# Designing a nanobody against a Paenibacillus LysM protein

A tryptophan on a short helix marks the binding site of this target, a LysM domain-containing protein from Paenibacillus. A lysine sits one turn away, and an acidic loop leads into the next helix. The binder is a 116-residue nanobody.

Target sequence (possibly one domain of the protein): MIMLMKHRVSIYALIVFTLLSVVIWRNGQSDFNNVQWEQYVVGSGDTLWSIAKMSNVEEDTRDIIAVMQDHNDMKSVDLHPGDVVLYPVSK

Starting nanobody: EVKLVESGGGLVQPGGSLRLSCAASGSVSSLLDMGWYRQTPGKQRDLVADISRRGYTYYGDSVKGRFTISRDNTKNTVYLQMNSLKPEDTAVYYCYGDRRGYPPYWGQGTQVTVSS

Folding the sequences together gives this model.
């Protein structure tokens, strides 16, 4: 009886800790819900990094690059002059 | 306002090493990327290295493999370890701090000279 009650308290503490960890993790997530996507024609010497730096979205450069790769359905990191890449711009 | 102060420049022989530091003060919470550009007389500033707040690094092609950028967010300081220095690395090195949607902050620059 007492062992079962202590076990239930530990379960609630684990559940609360898990919920708090998820809330903290979600609050640290980048926010791209309110962006427009602009076209850019790749020039000689352009990279995903240089195109991501054109974005005015206040998110980490790592996250901007990842969202660009996903939105553009990129299968490789190779960019060729004349390619069209979409990059995020905050409204 | 943010103030950027570079240190660590100087004269070094080819093949040598230097470590640059750039300390940010003021409203440092507005900074996202920090990094280094360099400029030789008569040329545009060239990217040397960039590091995001979460540690994503990007290097200019001419320094990749020789230079390492790092960042201490608790001290708001960015470092550039420069190894295997060449005479072509001679330039004024500028620290910068990026703000999305606004011009970046720039330091005053520190001279690096690689010569025998």
């Amino acid at each position: 009886m007492i062992m079962l009650m202590k076990h239930r308290v530990s379960i609630y503490a684990l559940i609360v800790f898990t919920l708090l960890s998820v809330v903290i993790w979600r609050n640290g997530q980048s926010d791209f819900n309110n962006v427009q996507w602009e076209q850019y024609v790749v020039g000689s010497g352009d990279t995903l990094w240089s195109i991501a730096k054109m974005s005015n979205v206040e998110e980490d450069t790592r996250d901007i690059i990842a969202v660009m790769q996903d939105h553009n359905d990129m299968k490789s990191v190779d960019l060729h002059p004349g390619d069209v890449v979409l990059y995020p711009v905050s409204k | 306002e943010v103030k950027l102060v570079e240190s660590g420049g100087g004269l070094v022989q080819p093949g040598g090493s230097l470590r640059l530091s750039c300390a940010a003060s003021g409203s440092v919470s507005s900074l996202l990327d920090m990094g280094w550009y360099r400029q030789t007389p008569g040329k545009q500033r060239d990217l040397v290295a960039d590091i995001s707040r979460r540690g994503y690094t990007y290097y200019g092609d001419s320094v990749k493999g020789r230079f390492t950028i790092s960042r201490d967010n608790t001290k708001n300081t960015v470092y550039l370890q420069m190894n295997s220095l060449k005479p072509e690395d001679t330039a004024v090195y500028y620290c910068y701090g990026d703000r999305r949607g606004y011009p970046p902050y720039w330091g005053q620059g520190t001279q690096v000279t690689v010569s025998s």

Numbering runs sequentially along each chain, without an antibody numbering scheme. All structures and effects on binding described here come from computation, not from experiment. Each variant is compared with the reference, the best design so far, and its changes carry forward only if it replaces that reference. All changes are in the binder.

## 1. Positions 52, 56 and 58

In CDR2, Ser52 hydrogen-bonds to target Asp60, Tyr56 packs against target Trp49, Arg62 and Ile65, and Tyr58 lies on Trp49 while hydrogen-bonding to target Thr47. What do p.Ser52Asn, p.Tyr56Gly and p.Tyr58Gln do together?

Result: Predicted binding is much weaker, and no reliable pose emerges. Removing both rings from around Trp49 probably costs much of the packing, though the three effects cannot be separated.

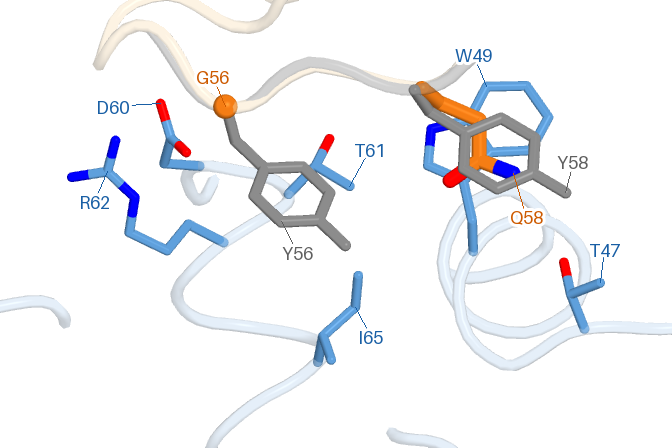
Changes p.Tyr58Gln and p.Tyr56Gly, laid onto the reference pose near target Thr47, Trp49, Arg62 and Ile65, with old side chains gray, new ones orange and target residues blue. These views use one predicted model apiece and draw its polar contacts as dashes; the text counts only contacts that most of the models share.

## 2. Position 58

Tyr58 contacts target Thr47 and Trp49. How does p.Tyr58Leu fare alone?

Result: The variant has far weaker predicted binding and an uncertain placement. Leucine is hydrophobic but branched, so it may be a poor substitute for a flat ring against tryptophan.

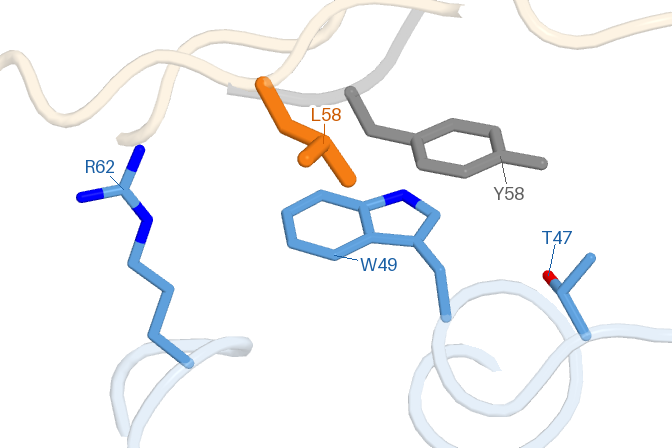
Change p.Tyr58Leu beside target Thr47, Trp49 and Arg62.

## 3. Positions 32, 53 and 101

Leu32 in CDR1 rests on target Glu58, the backbone of binder Arg53 hydrogen-bonds to target Asp60, and Gly101 in CDR3 grazes target Asn56. What follows from p.Leu32Met, p.Arg53Trp and p.Gly101Asp?

Result: Predicted binding is weaker, with no dependable model of the complex. Losing a positive charge and adding a negative one may be unfavorable near the acidic loop, but no single change can be blamed.

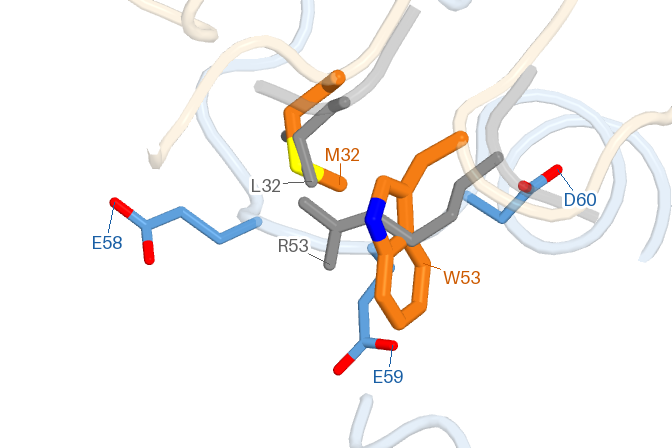
Changes p.Leu32Met and p.Arg53Trp near target Glu58, Glu59 and Asp60.

## 4. Position 100

Arg100 in CDR3 packs along target Asn56, Val57 and Glu58, and hydrogen-bonds to Thr61 and the backbone of Val57 and Glu59. It also lies near the like charge of target Lys53. What is the effect of p.Arg100Phe?

Result: Predicted binding becomes much weaker, and the pose is unresolved. The arginine's hydrogen bonds, which phenylalanine cannot make, apparently outweigh any repulsion from Lys53.

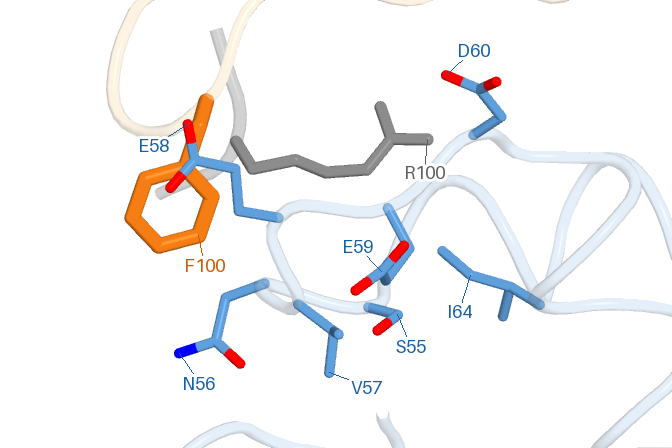
Change p.Arg100Phe beside target Ser55 through Asp60 and Ile64.

## 5. Positions 58 and 101

Tyr58 meets target Thr47 and Trp49, while Gly101 brushes target Asn56. How do p.Tyr58Phe and p.Gly101Asn perform?

Result: Together they give far weaker predicted binding and no trustworthy pose. One change removes a hydroxyl and the other restricts a flexible backbone. This variant alone cannot tell which matters.

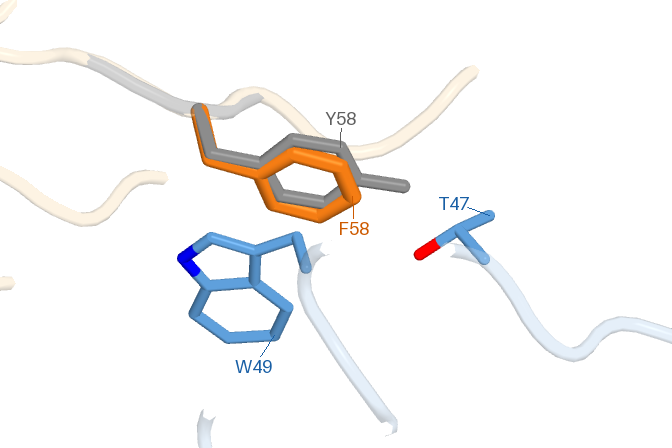
Change p.Tyr58Phe, laid onto the reference pose beside target Thr47 and Trp49.

## 6. Position 54

Arg54 in CDR2 forms a salt bridge with target Asp63, packs on Asp60, and makes backbone hydrogen bonds to Asp60 and Arg62. What happens with p.Arg54Asn?

Result: Predicted binding is stronger, and this variant becomes the reference. Asn54 loses the salt bridge but keeps the other contacts and adds a hydrogen bond to Asp60. The new bond may help, or the bulky arginine head may simply fit poorly here.

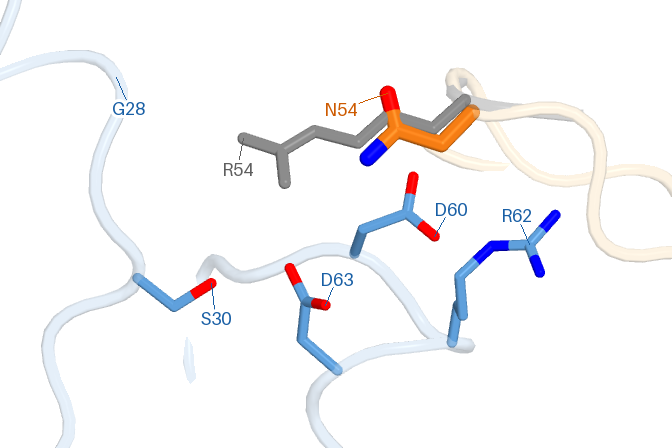
Change p.Arg54Asn near target Ser30, Asp60, Arg62 and Asp63.

## 7. Positions 32, 58 and 101

Leu32 touches target Glu58, Tyr58 packs against target Trp49, and Gly101 just reaches target Asn56. What comes of p.Leu32Arg, p.Tyr58Phe and p.Gly101Leu?

Result: Predicted binding is much weaker, without a convincing pose. As in variants 3 and 5, Gly101 is replaced. The loop may need glycine's flexibility, though other changes accompany each replacement.

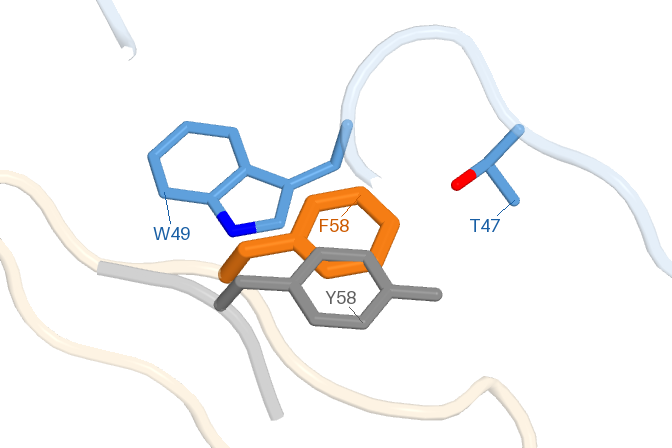
Change p.Tyr58Phe next to target Thr47 and Trp49.

## 8. Position 32

Leu32 packs only against target Glu58. What does p.Leu32Tyr do?

Result: The change yields stronger predicted binding and joins Asn54 in the reference. Tyr32 covers both Glu58 and Glu59 of the target. A flat ring with a polar edge plausibly suits these glutamates better than leucine does.

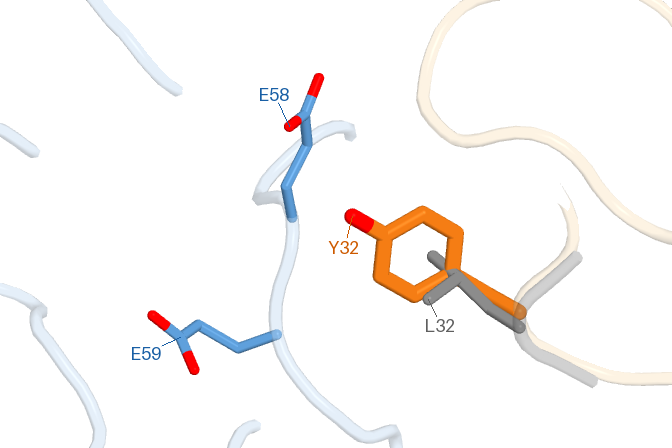
Change p.Leu32Tyr beside target Glu58 and Glu59.

## 9. Positions 54 and 58

Asn54 packs on target Asp60 and makes backbone hydrogen bonds to Asp60 and Arg62. Tyr58 hydrogen-bonds to target Thr47 and lies on Trp49. How do p.Asn54Lys and p.Tyr58Phe compare?

Result: Predicted binding is stronger, so both enter the reference. Lys54 keeps the backbone bonds, packs on Asp60 and Arg62, and restores the salt bridge to Asp63 with a smaller head than arginine's. Phe58 packs on Thr47 and Trp49. Neither change earns sole credit, but the hydroxyl seems dispensable here, which casts suspicion on the other changes in variants 5 and 7.

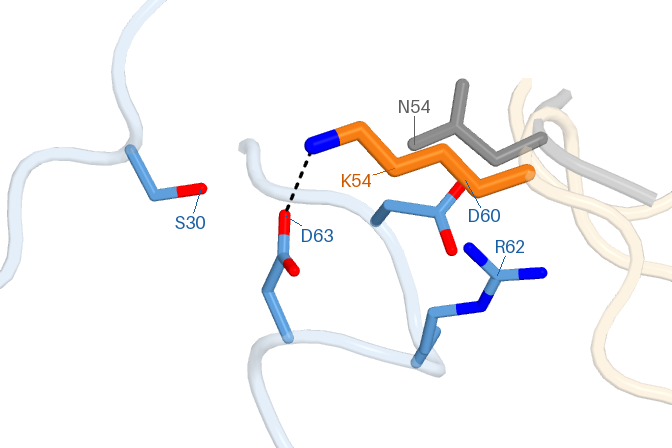
Change p.Asn54Lys near target Ser30, Asp60, Arg62 and Asp63.

## 10. Positions 32, 55 and 102

Tyr32 covers target Glu58 and Glu59, Gly55 skims target Arg62, and Tyr102 has no lasting target contact. What results from p.Tyr32His, p.Gly55Ala and p.Tyr102Arg?

Result: With stronger predicted binding, all three carry forward into the reference. His32 packs on Glu58 and hydrogen-bonds to it, while Ala55 and Arg102 make no persistent contact. The new bond is the most visible explanation, but indirect effects of the other changes remain possible.

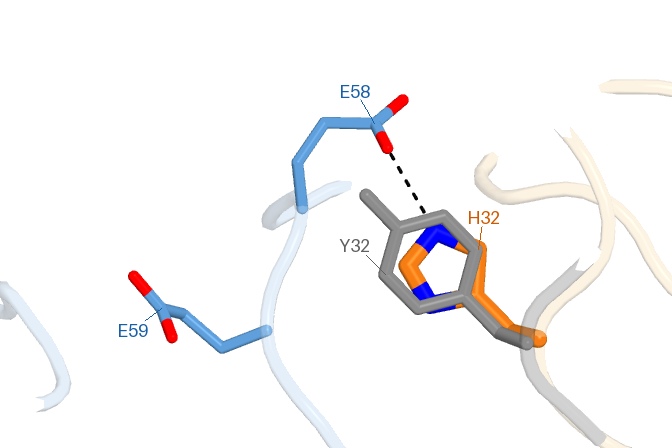
Change p.Tyr32His beside target Glu58 and Glu59.

## 11. Position 100

Arg100 still lies along target Asn56 to Glu58, hydrogen-bonding to the loop backbone and Thr61. How does p.Arg100Leu fare?

Result: Predicted binding is far weaker, and the binder finds no clear placement. Like phenylalanine, leucine offers no side-chain hydrogen bonds, suggesting that hydrophobic packing is insufficient here.

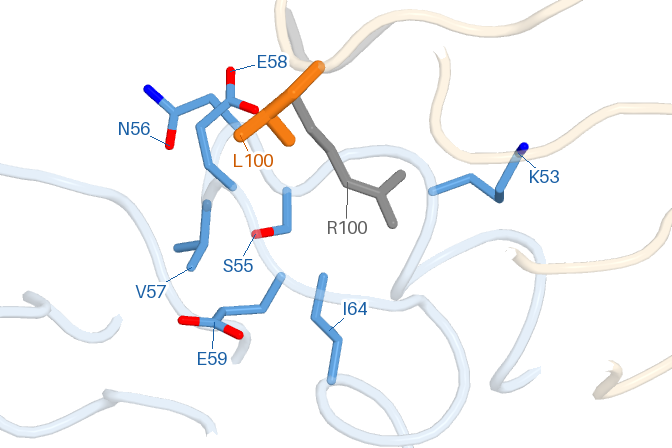
Change p.Arg100Leu, laid onto the reference pose near target Lys53, Ser55 through Glu59 and Ile64.

## 12. Positions 56, 96 and 98

Tyr56 packs against target Trp49, Arg62 and Ile65. In CDR3, Tyr96 lightly touches target Trp49 and Lys53, and Asp98 forms a salt bridge with Lys53. What do p.Tyr56Gly, p.Tyr96Leu and p.Asp98Asn do?

Result: Much weaker predicted binding comes with a different pose. Gly56 has no stable contact, Leu96 grazes target Ser50, and Asn98 merely packs on Lys53. Losing both ring packing and a charge pair probably undermines the original arrangement.

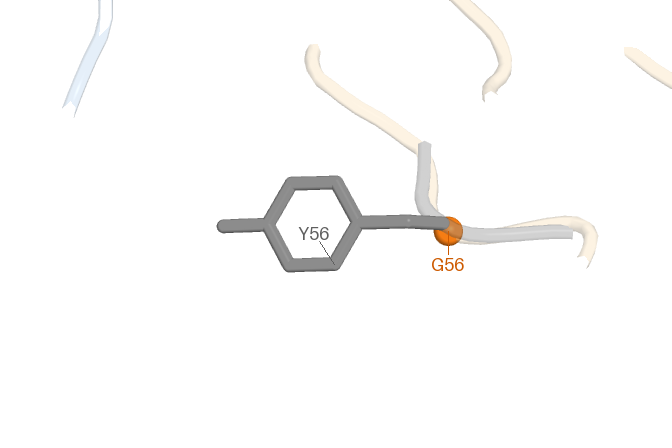
Change p.Tyr56Gly, with the old binder laid onto the new pose and no target residue close enough to draw.

## 13. Position 33

Asp33 in CDR1 packs and forms a salt bridge with target Lys53, and hydrogen-bonds to target Thr61. What is the effect of p.Asp33Lys?

Result: The charge reversal makes predicted binding much weaker and leaves the pose in doubt. It likely turns attraction to Lys53 into repulsion.

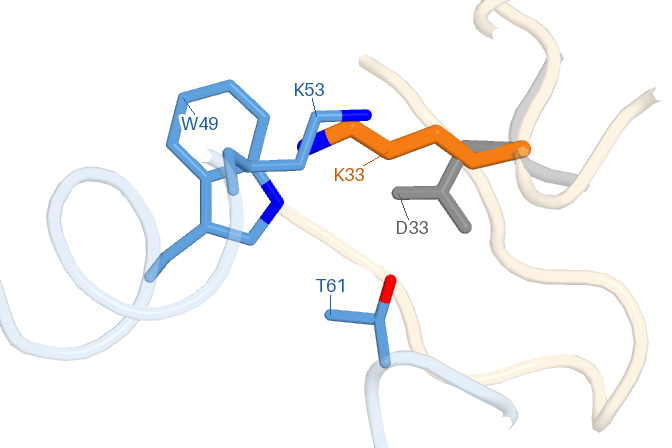
Change p.Asp33Lys, laid onto the reference pose near target Trp49, Lys53 and Thr61.

## 14. Positions 52, 53 and 56

Ser52 and the backbone of Arg53 hydrogen-bond to target Asp60, while Tyr56 rests on target Trp49, Arg62 and Ile65. What follows from p.Ser52Ile, p.Arg53Ser and p.Tyr56Glu?

Result: Predicted binding is far weaker, and no credible pose appears. Isoleucine lacks serine's hydroxyl, and glutamate brings charge to a partly hydrophobic patch. Either could contribute, as could losing Arg53's charge.

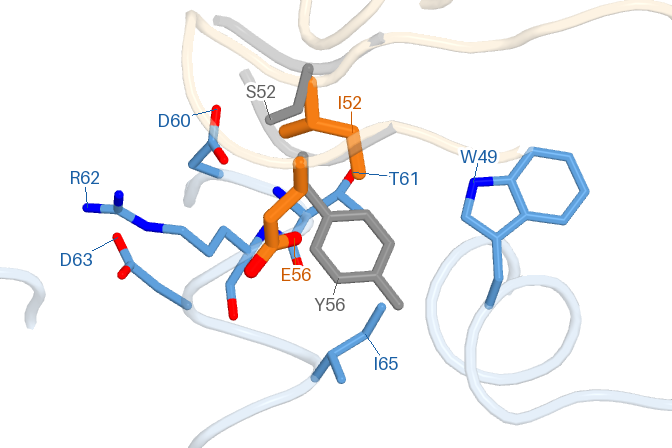
Changes p.Tyr56Glu and p.Ser52Ile, laid onto the reference pose near target Trp49, Asp60 through Asp63 and Ile65.

## 15. Positions 54, 58 and 100

Lys54 contacts target Asp60, Arg62 and Asp63, Phe58 packs on target Thr47 and Trp49, and Arg100 hydrogen-bonds to the target's acidic loop and Thr61. How do p.Lys54Asn, p.Phe58Tyr and p.Arg100Gln perform?

Result: The combination shows much weaker predicted binding, with no reliable pose. Asn54 and Tyr58 coexist in earlier references, so Gln100 is the main suspect. Though polar, glutamine lacks arginine's reach and charge.

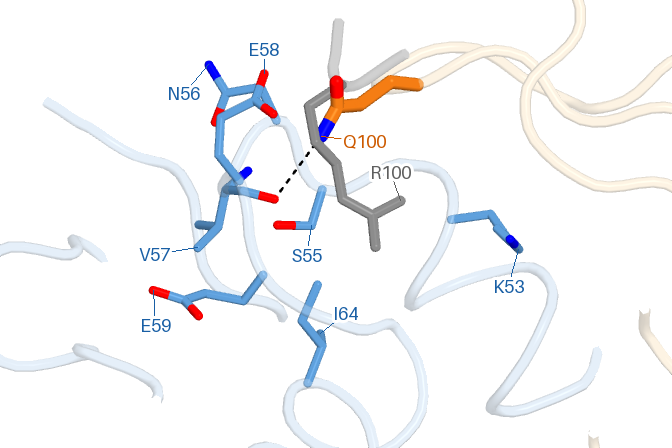
Change p.Arg100Gln near target Lys53, Ser55 through Glu59 and Ile64.

## 16. Position 58

Phe58 packs against target Thr47 and Trp49. What happens with p.Phe58Leu?

Result: Predicted binding is much weaker. Leu58 still touches Trp49 but loses Thr47. Binder Tyr56 also leaves Trp49, Lys54 stops packing on target Asp63, and Asp98 loses its salt bridge to target Lys53. New contacts from binder Tyr96 and Gly101 to Lys53, and from Arg100 to target Ile64, do not compensate. The ring at 58 seems to help seat the whole interface.

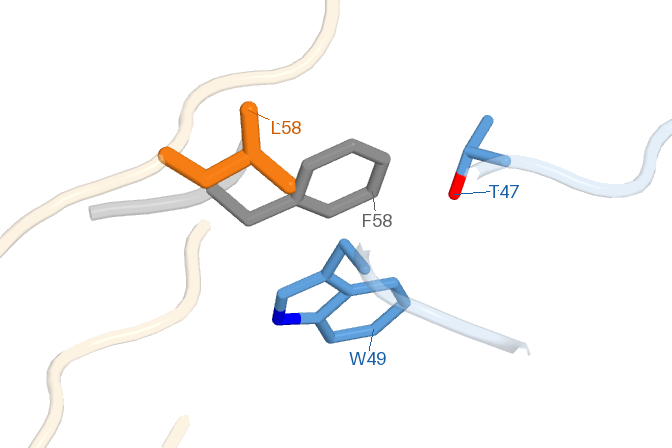
Change p.Phe58Leu beside target Thr47 and Trp49.

## What this target wants from a binder

The best design is variant 10, carrying p.Leu32His, p.Arg54Lys, p.Gly55Ala, p.Tyr58Phe and p.Tyr102Arg. Its interface is modelled with confidence, and its predicted binding is much stronger than that of the starting nanobody.

Final nanobody: EVKLVESGGGLVQPGGSLRLSCAASGSVSSLHDMGWYRQTPGKQRDLVADISRKAYTFYGDSVKGRFTISRDNTKNTVYLQMNSLKPEDTAVYYCYGDRRGRPPYWGQGTQVTVSS

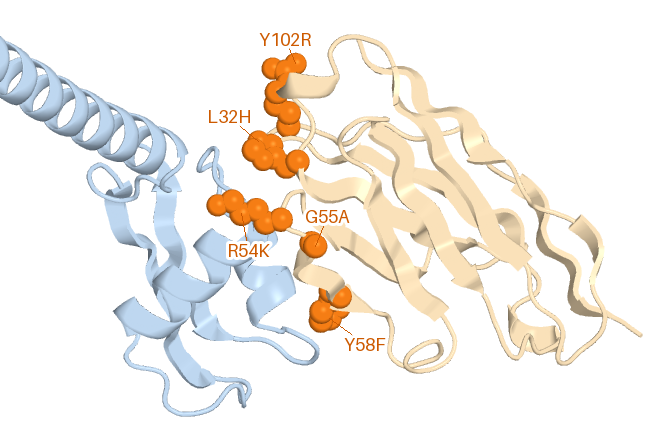
The final complex, with the target pale blue, the binder pale orange and side chains that differ from the start shown as orange spheres.

Around target Trp49, the predictions favor aromatic rings at binder positions 56 and 58, alongside binder Leu47 and Asp50. The evidence is firmest at 58, where leucine replaces neither tyrosine nor phenylalanine. Opposite target Lys53, they favor an acidic cluster of binder Asp33, Asp50 and Asp98, although only Asp33 is tested alone.

Along the target's acidic loop, they favor arginine at binder position 100 and a polar ring, histidine or tyrosine, at 32. Binder Ser52 and the backbone at 53 and 54 hold target Asp60, with asparagine or lysine preferred to the starting arginine at 54.

The predictions argue against replacing Arg100 with a hydrophobic residue, putting positive charge at 33, or removing the rings beside Trp49. More tentatively, because they are only changed in combination, binder Ser52, Arg53 and Gly101 are best left alone.